# A nanobody against an HMA domain

The nanobody covered one flank of an HMA domain-containing protein from the Bacteroidota/Chlorobiota group. This surface comprised an exposed strand, the loop leading into it, part of a helix, a second loop and the amino terminus.

Target sequence: MDVLVFKTNVKSKNALRDIQLQLSQIPDILKWNLDLADCDKVLRIETISLSAQKIIDILHTLGFQCEEL

Starting nanobody: QVQLQESGGGLEQAGDSLRLSCAASGLIDSNTIFGWFRQAPGKEREFVAYIIVGTGYTYYTNSVKGRFTISRDNAKNTVYLQMNSLKPEDTAVYYCARFDRSPTEGGQELYIYWGQGTQVTVSS

Predicted complex (target, then binder):
Amino acid sequence: MDVLVFKTNVKSKNALRDIQLQLSQIPDILKWNLDLADCDKVLRIETISLSAQKIIDILHTLGFQCEEL
Amino acid sequence: QVQLQESGGGLEQAGDSLRLSCAASGLIDSNTIFGWFRQAPGKEREFVAYIIVGTGYTYYTNSVKGRFTISRDNAKNTVYLQMNSLKPEDTAVYYCARFDRSPTEGGQELYIYWGQGTQVTVSS
């Protein structure tokens, strides 16, 4: 069980919905949250064994910046 | 109400096999995840294996791959952990868990139901 934390530039509920669609397809993801009110738009993910690079790749494919913290 | 009851624990010798059962109650859907965790004395509870109801997808921690198998019987609402080639390091209380994942506006929440645990002791 791991906690992964990222700084992002996700700014809208529409963008968050796109991210939710992609993340929901990953069985290793148990819990996640992105706080749009936060200035760093931090994405927090609890996962069984997923790599941070997988999350970075997903956000990049959707057109967002994503940096592991 | 979701309830989980483990059974099948006991004392085994190294190299033996043991099968744990977890009787589950409550509504189960395709997104429900069942898992097995274990806790050795003085250590934190650690993940062992999980299974997703809808897909049958399974995942195992590295220390049990090739030795343990998680499975589920849909008709009985029972989750199993078949433990082969037992080692003294497998000695622990084994817990069944149910993970319900629910989408939220800002993400995905997790609600976890735990069983009471069943003791497995492996002597050398």

All structures and outcomes were computed rather than measured, with each mutation's effect inferred from a predicted complex. Residues are numbered sequentially along each chain, not by an antibody scheme.

At the start, the binder's CDR3 lay along target residues I29 to L34 and reached Q20 on the target helix. CDR2 covered target P27, D28, I48 and S49. Each mutant was made from the baseline, the best design up to that point.

## The CDR3 flank and the target's proline loop

The first mutation was Y to N at position 111, where the CDR3 tyrosine had no steady contact with the target. Relative to the baseline, it gave a roughly equivalent predicted binder and was not retained. The asparagine made no lasting contact either, which probably explains the indifference.

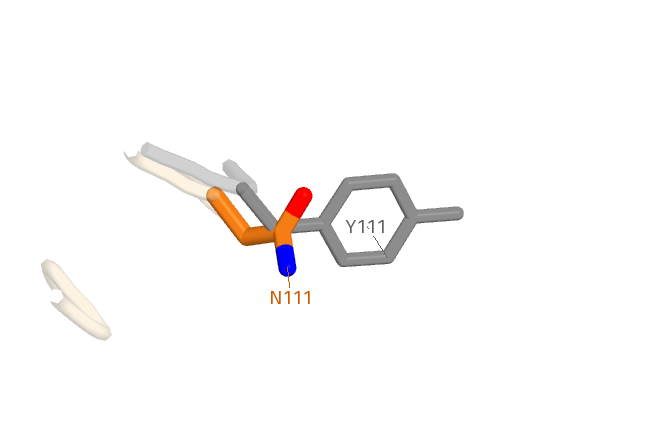
Y to N at position 111, old side chain gray and new orange, with no target residue (blue in other close-ups) near enough to draw. Only one of the repeated predictions is pictured each time, with dashes for its possible hydrogen bonds; the text counts only contacts that most of the models share.

In CDR2, I to V at position 52 shortened a side chain resting on target P27. The mutant was expected to bind more avidly and became the baseline. Valine still touched P27, and binder I33 now reached it too, suggesting that a smaller residue let the target loop settle closer.

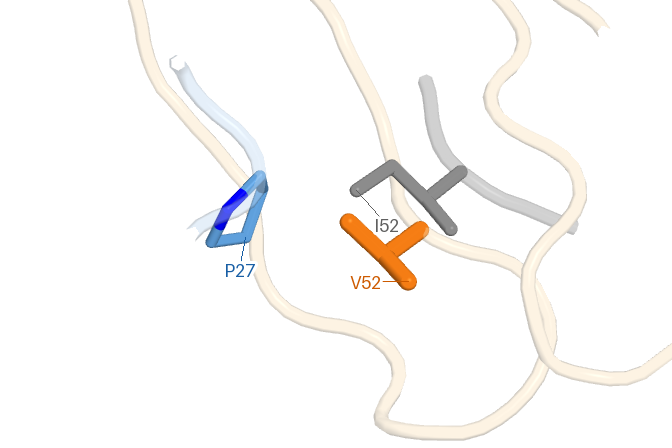
I to V at position 52, with target P27.

The next mutant combined V to L at position 52, Y to V at position 57 and G to I at position 106. The valine had touched target P27, the tyrosine had grazed it, and the glycine backbone had hydrogen-bonded to target N33 and L34. The change hurt predicted binding. The N33 bond disappeared, as did one between binder Y50 and target D28, possibly because of the added bulk.

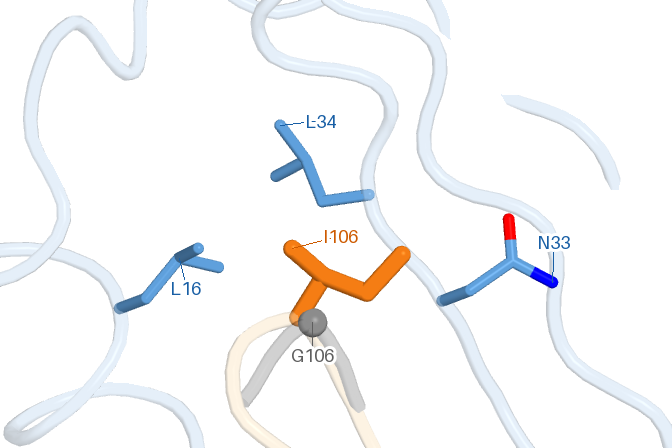
G to I at position 106, with target L16, N33 and L34.

## CDR3 along the strand and helix

F to I at position 99 was paired with G to F at position 107. The original ring lay against target M1 and L30, and the glycine backbone bonded to target Q20. The variant was dropped, with far weaker predicted binding. No reliable binding arrangement emerged, so lost packing and crowding near the helix remained conjectures.

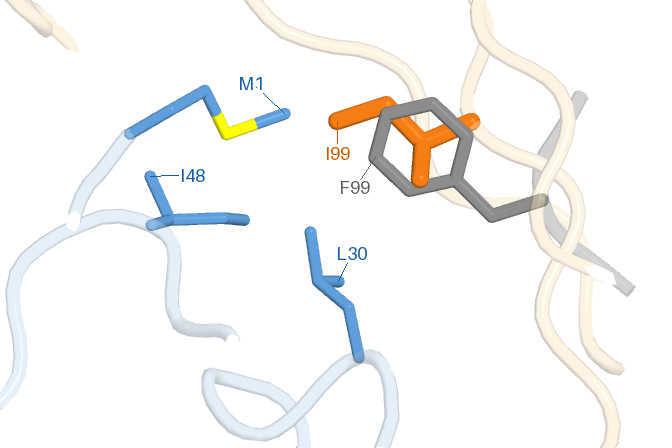
F to I at position 99, with target M1, L30 and I48.

V to W at position 52, R to L at position 101 and L to Y at position 110 followed. The valine had touched target P27, the arginine had bonded to the target backbone at I26 and I29, and the leucine had covered target L30 and K31. Together they made a much poorer predicted binder than the baseline. It could not be placed with confidence, perhaps because leucine cannot supply arginine's hydrogen bonds and both rings need more room.

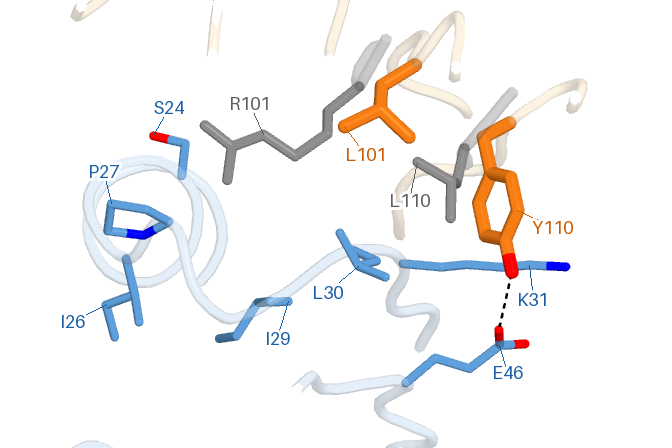
L to Y at position 110 and R to L at position 101, with target I26, I29, L30 and K31.

G to V at position 107 came with Q to F at position 108. The glycine had bonded to target Q20, and the glutamine to the target backbone at I29, L30 and W32. This mutant was expected to bind far less avidly. Those bonds vanished, and phenylalanine leaned on target K31 in a shifted complex, suggesting that the original pair held CDR3 in register.

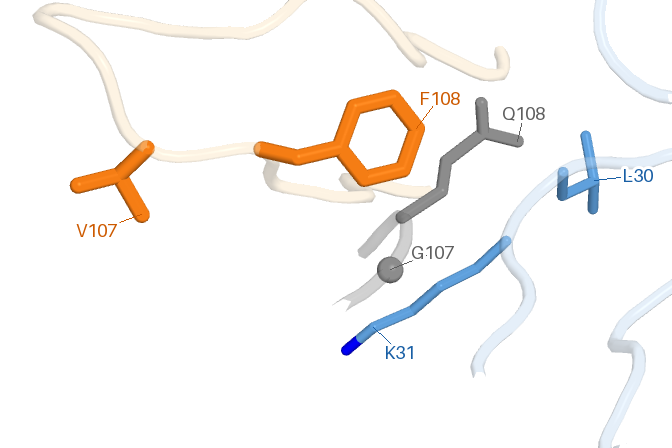
Q to F at position 108 and G to V at position 107, with target L30 and K31.

Another mutant carried Y to D at position 59, T to S at position 104 and G to K at position 107. The tyrosine had bonded to target S49, and the other two to target Q20 through their backbones. The change greatly hurt modelled binding. Both Q20 bonds were lost, and the aspartate sat near target D28, where like charges probably repelled.

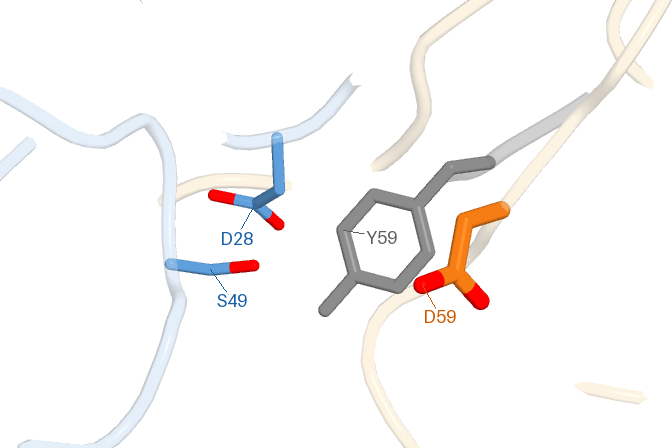
Y to D at position 59, with target D28 and S49.

R to S at position 101, T to L at position 104 and E to W at position 105 replaced residues that engaged the target's loop backbone, Q20 and K13, respectively. The variant was discarded as a far weaker predicted binder. Serine bonded to the backbone of target L30 instead of I26 and I29, while tryptophan exchanged a salt bridge for packing on target K13 and L16. The new contacts apparently could not replace the old polar ones.

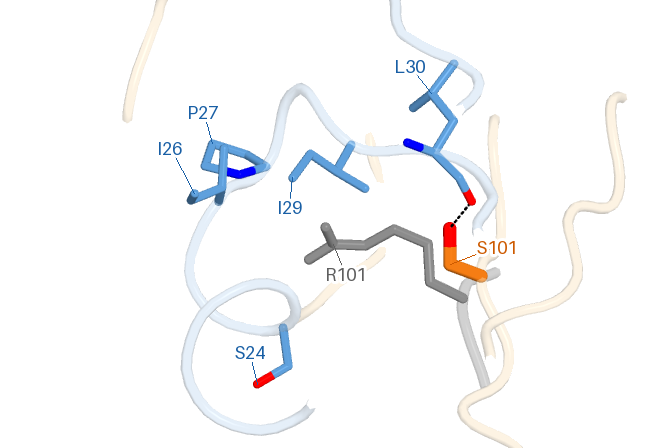
R to S at position 101, with target I26, I29 and L30.

G to E at position 106 and L to F at position 110 altered residues at opposite ends of the target strand, one bonded to N33 and L34, the other against L30 and K31. Relative to the baseline, they gave a poorer predicted binder. Phenylalanine kept leucine's partners, but glutamate approached target D35, a plausible source of repulsion.

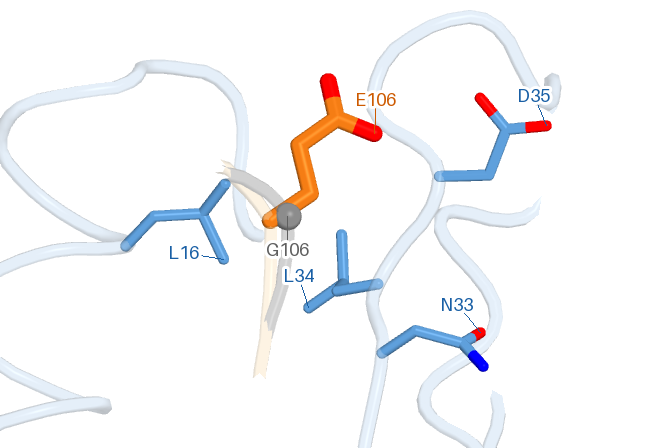
G to E at position 106, with target L16, N33, L34 and D35.

F to D at position 99 accompanied Q to Y at position 108. The phenylalanine had covered target M1 and L30, and the glutamine had bonded along the target backbone. The mutant was expected to bind much less avidly. Its placement was uncertain, although a charge beside hydrophobic residues and the loss of glutamine's amide were both likely liabilities.

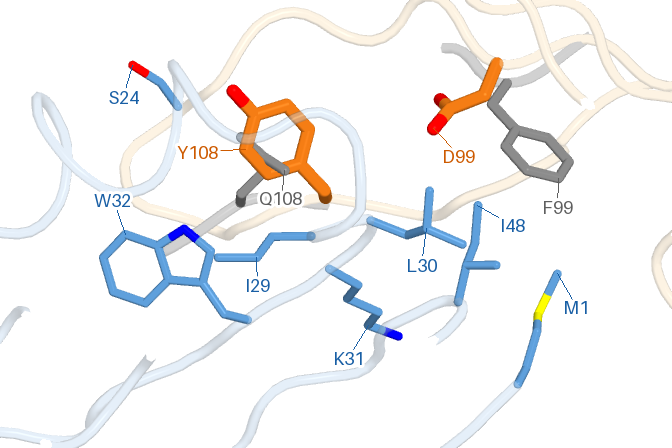
Q to Y at position 108 and F to D at position 99, with target M1, I29, L30 and W32.

## CDR2 and the ends of the strand

Y to M at position 50 was combined with R to Q at position 101 and E to D at position 109. The tyrosine had touched target P27 and I48 and bonded to D28, the arginine had held the target loop, and the glutamate had paired with target K31. The change hurt predicted binding. Methionine kept only I48, glutamine bonded to target I29 and L30, and aspartate lost the salt bridge, probably for lack of reach.

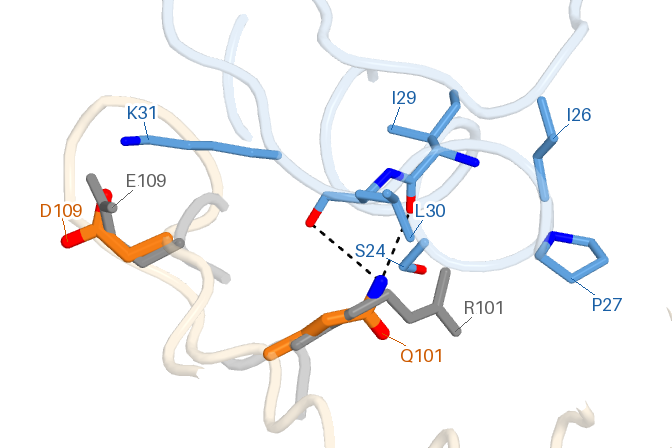
R to Q at position 101 and E to D at position 109, with target I26, I29, L30 and K31.

Next came Y to I at position 50, G to M at position 106 and L to D at position 110. The old residues had met the target around D28, L34 and L30, respectively. The variant was dropped, its predicted binding far worse. Methionine reached target L16 and L36, but isoleucine lost the D28 bond, and aspartate placed a presumably unfavorable charge against L30.

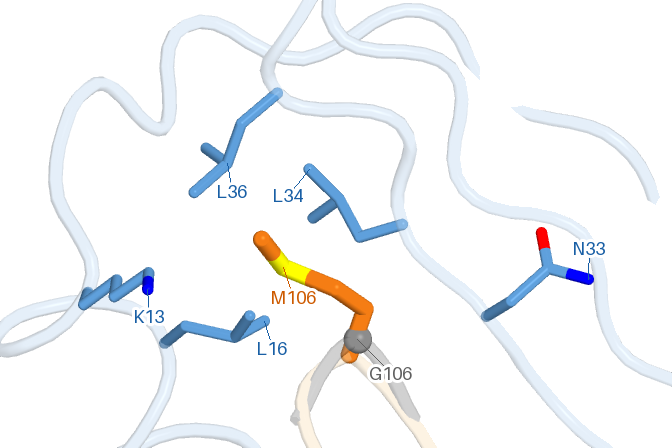
G to M at position 106, with target L16, L34 and L36.

Y to N at position 59 and G to T at position 106 replaced the tyrosine on target S49 and the glycine bonded to target N33 and L34. The pair made a better predicted binder and became the baseline. Asparagine only brushed target D28, whereas threonine bonded to both N33 and L34 and added packing against target L16. A small polar side chain seemed to suit that site, although neither mutation was tested alone.

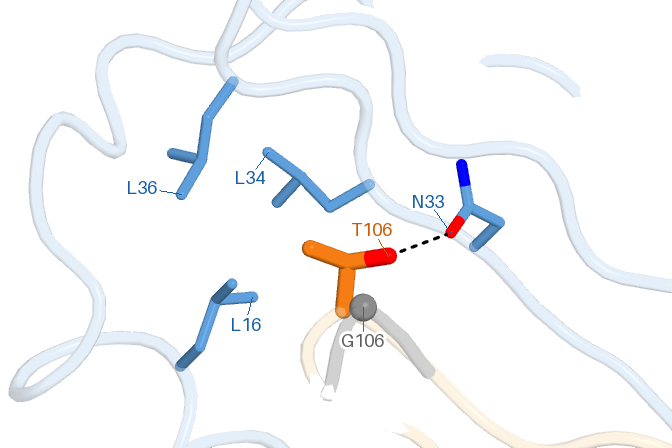
G to T at position 106, with target L16, N33 and L34.

## Around target L30 and K31

L to W at position 110 enlarged a residue lying on target L30. The mutant was expected to bind far less avidly than the baseline. Yet tryptophan touched target M1, L30 and K31 and bonded to E46. These contacts did not explain the loss; the ring may have been too large to fit without strain.

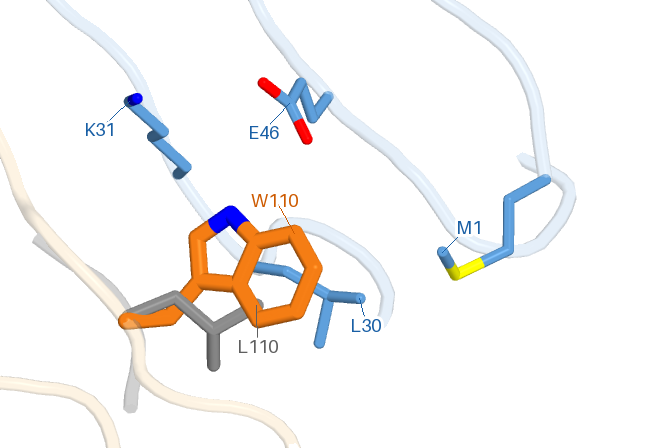
L to W at position 110, with target M1, L30, K31 and E46.

E to W at position 109 replaced the salt-bridge partner of target K31. The change hurt modelled binding. Tryptophan merely grazed target L30, apparently too little to repay the lost charge pair.

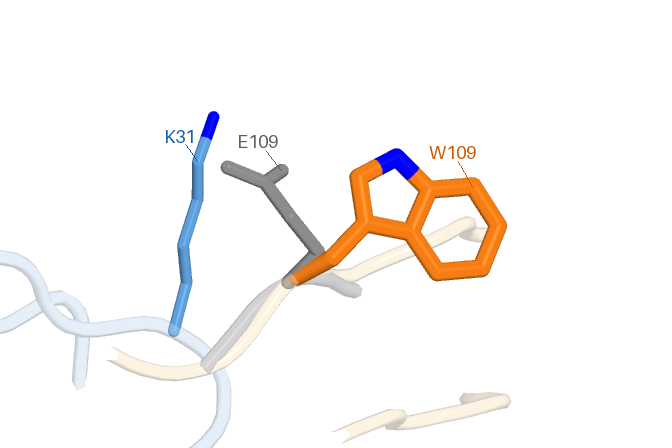
E to W at position 109, with target K31.

V to S at position 52, T to S at position 55 and L to V at position 110 were made together. The valine had touched target P27 and the leucine target L30, while the threonine had no steady partner. Predicted to bind better, the variant was kept as the baseline. Binder S52 stayed on P27, S55 remained free, and V110 met target L30 and K31. Binder Y57, F99 and E109 gained packing, so the smaller residues may jointly have allowed a closer fit.

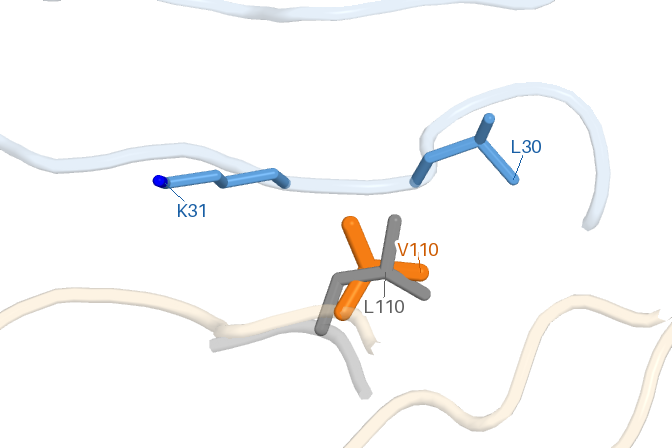
L to V at position 110, with target L30 and K31.

R to L at position 101 was then joined by V to D at position 110. The arginine had bonded to target I26 and I29, and the valine had rested on target L30 and K31. Relative to the baseline, this made a much poorer predicted binder. No dependable complex emerged, plausibly because a hydrogen-bond donor had become nonpolar and a nonpolar contact had become charged.

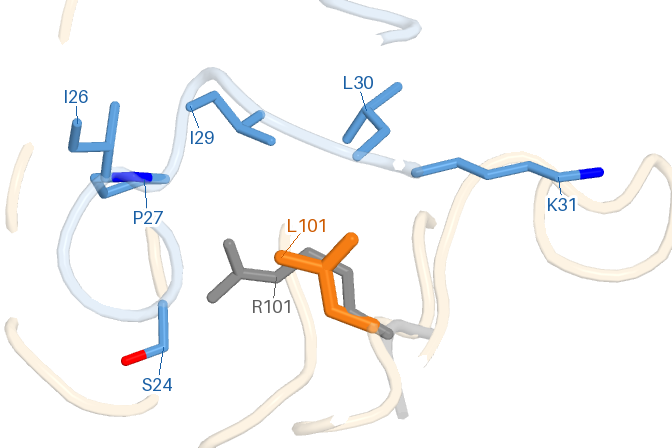
R to L at position 101, with target I26, I29 and L30.

## The aromatic residues around target I48

Y to I at position 50 came with T to Y at position 104. The old tyrosine had spanned target P27, D28 and I48, and the threonine backbone had bonded to target Q20. The mutant was expected to bind much less avidly. Isoleucine made no bond to D28, and the new tyrosine lay on target Q20 and W32. Binder T106 lost its contacts, suggesting that the ring had displaced part of CDR3.

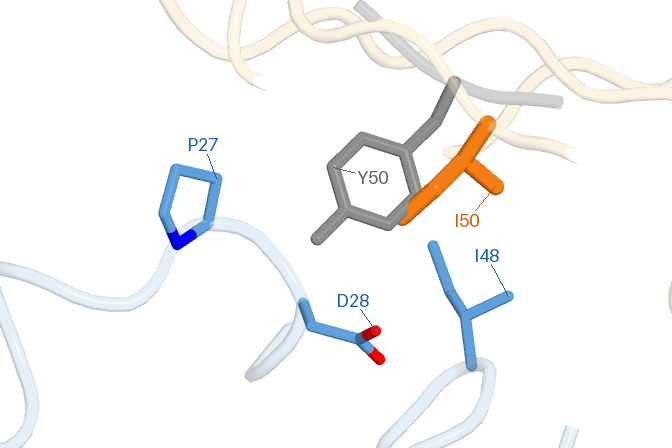
Y to I at position 50, with target P27, D28 and I48.

D to S at position 29 was combined with F to L at position 99 and Q to R at position 108. The CDR1 aspartate had no stable contact, the phenylalanine touched target M1, L30 and I48, and the glutamine bonded to target I29, L30 and W32. The change badly hurt predicted binding. Serine stayed free, leucine kept only L30, and arginine lacked the L30 bond, which together probably loosened the center of the interface.

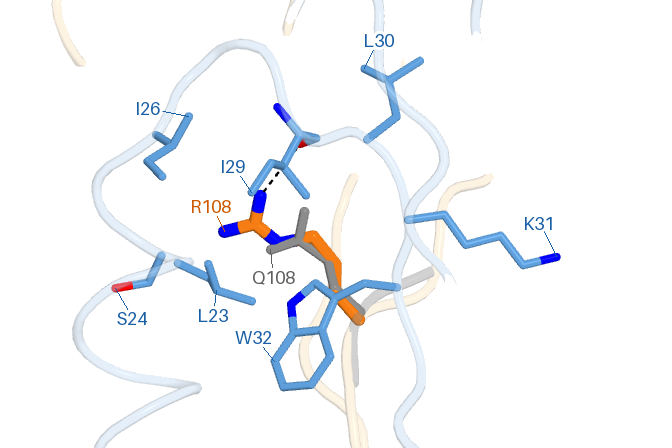
Q to R at position 108, with target I29, L30 and W32.

## The whole interface

The best design carried I to S at position 52, T to S at position 55, Y to N at position 59, G to T at position 106 and L to V at position 110. Its interface was modelled confidently, and its predicted binding was far better than the starting nanobody's.

Final nanobody: QVQLQESGGGLEQAGDSLRLSCAASGLIDSNTIFGWFRQAPGKEREFVAYISVGSGYTNYTNSVKGRFTISRDNAKNTVYLQMNSLKPEDTAVYYCARFDRSPTETGQEVYIYWGQGTQVTVSS

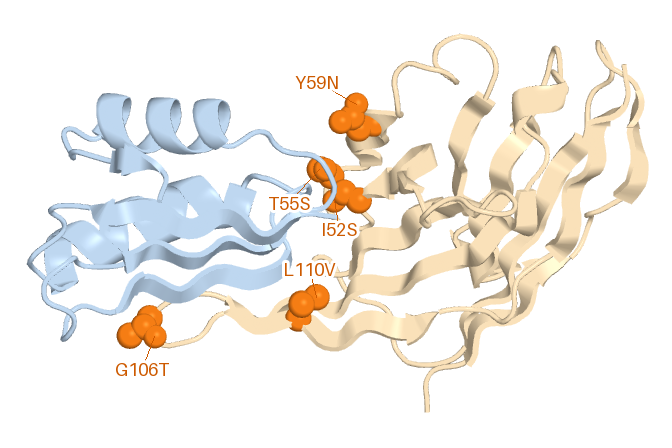
The final complex, target pale blue and binder pale orange, with side chains that differ from the start as orange spheres.

The predictions favored a binder that hydrogen-bonded to the target's exposed backbone through R101 and Q108, kept G107 beside target Q20, and paired E109 with target K31. They also favored aromatic residues at binder positions 50 and 99, with tyrosine bonding to target D28 and phenylalanine covering target M1, L30 and I48. Most of these preferences were inferred from combined mutations.

Around that core, the predictions favored compact binder side chains: valine or serine at 52, threonine at 106 and valine at 110. They argued against bulk at 52 and 107, rings or aspartate at 110, and acidic residues near target D28 or D35.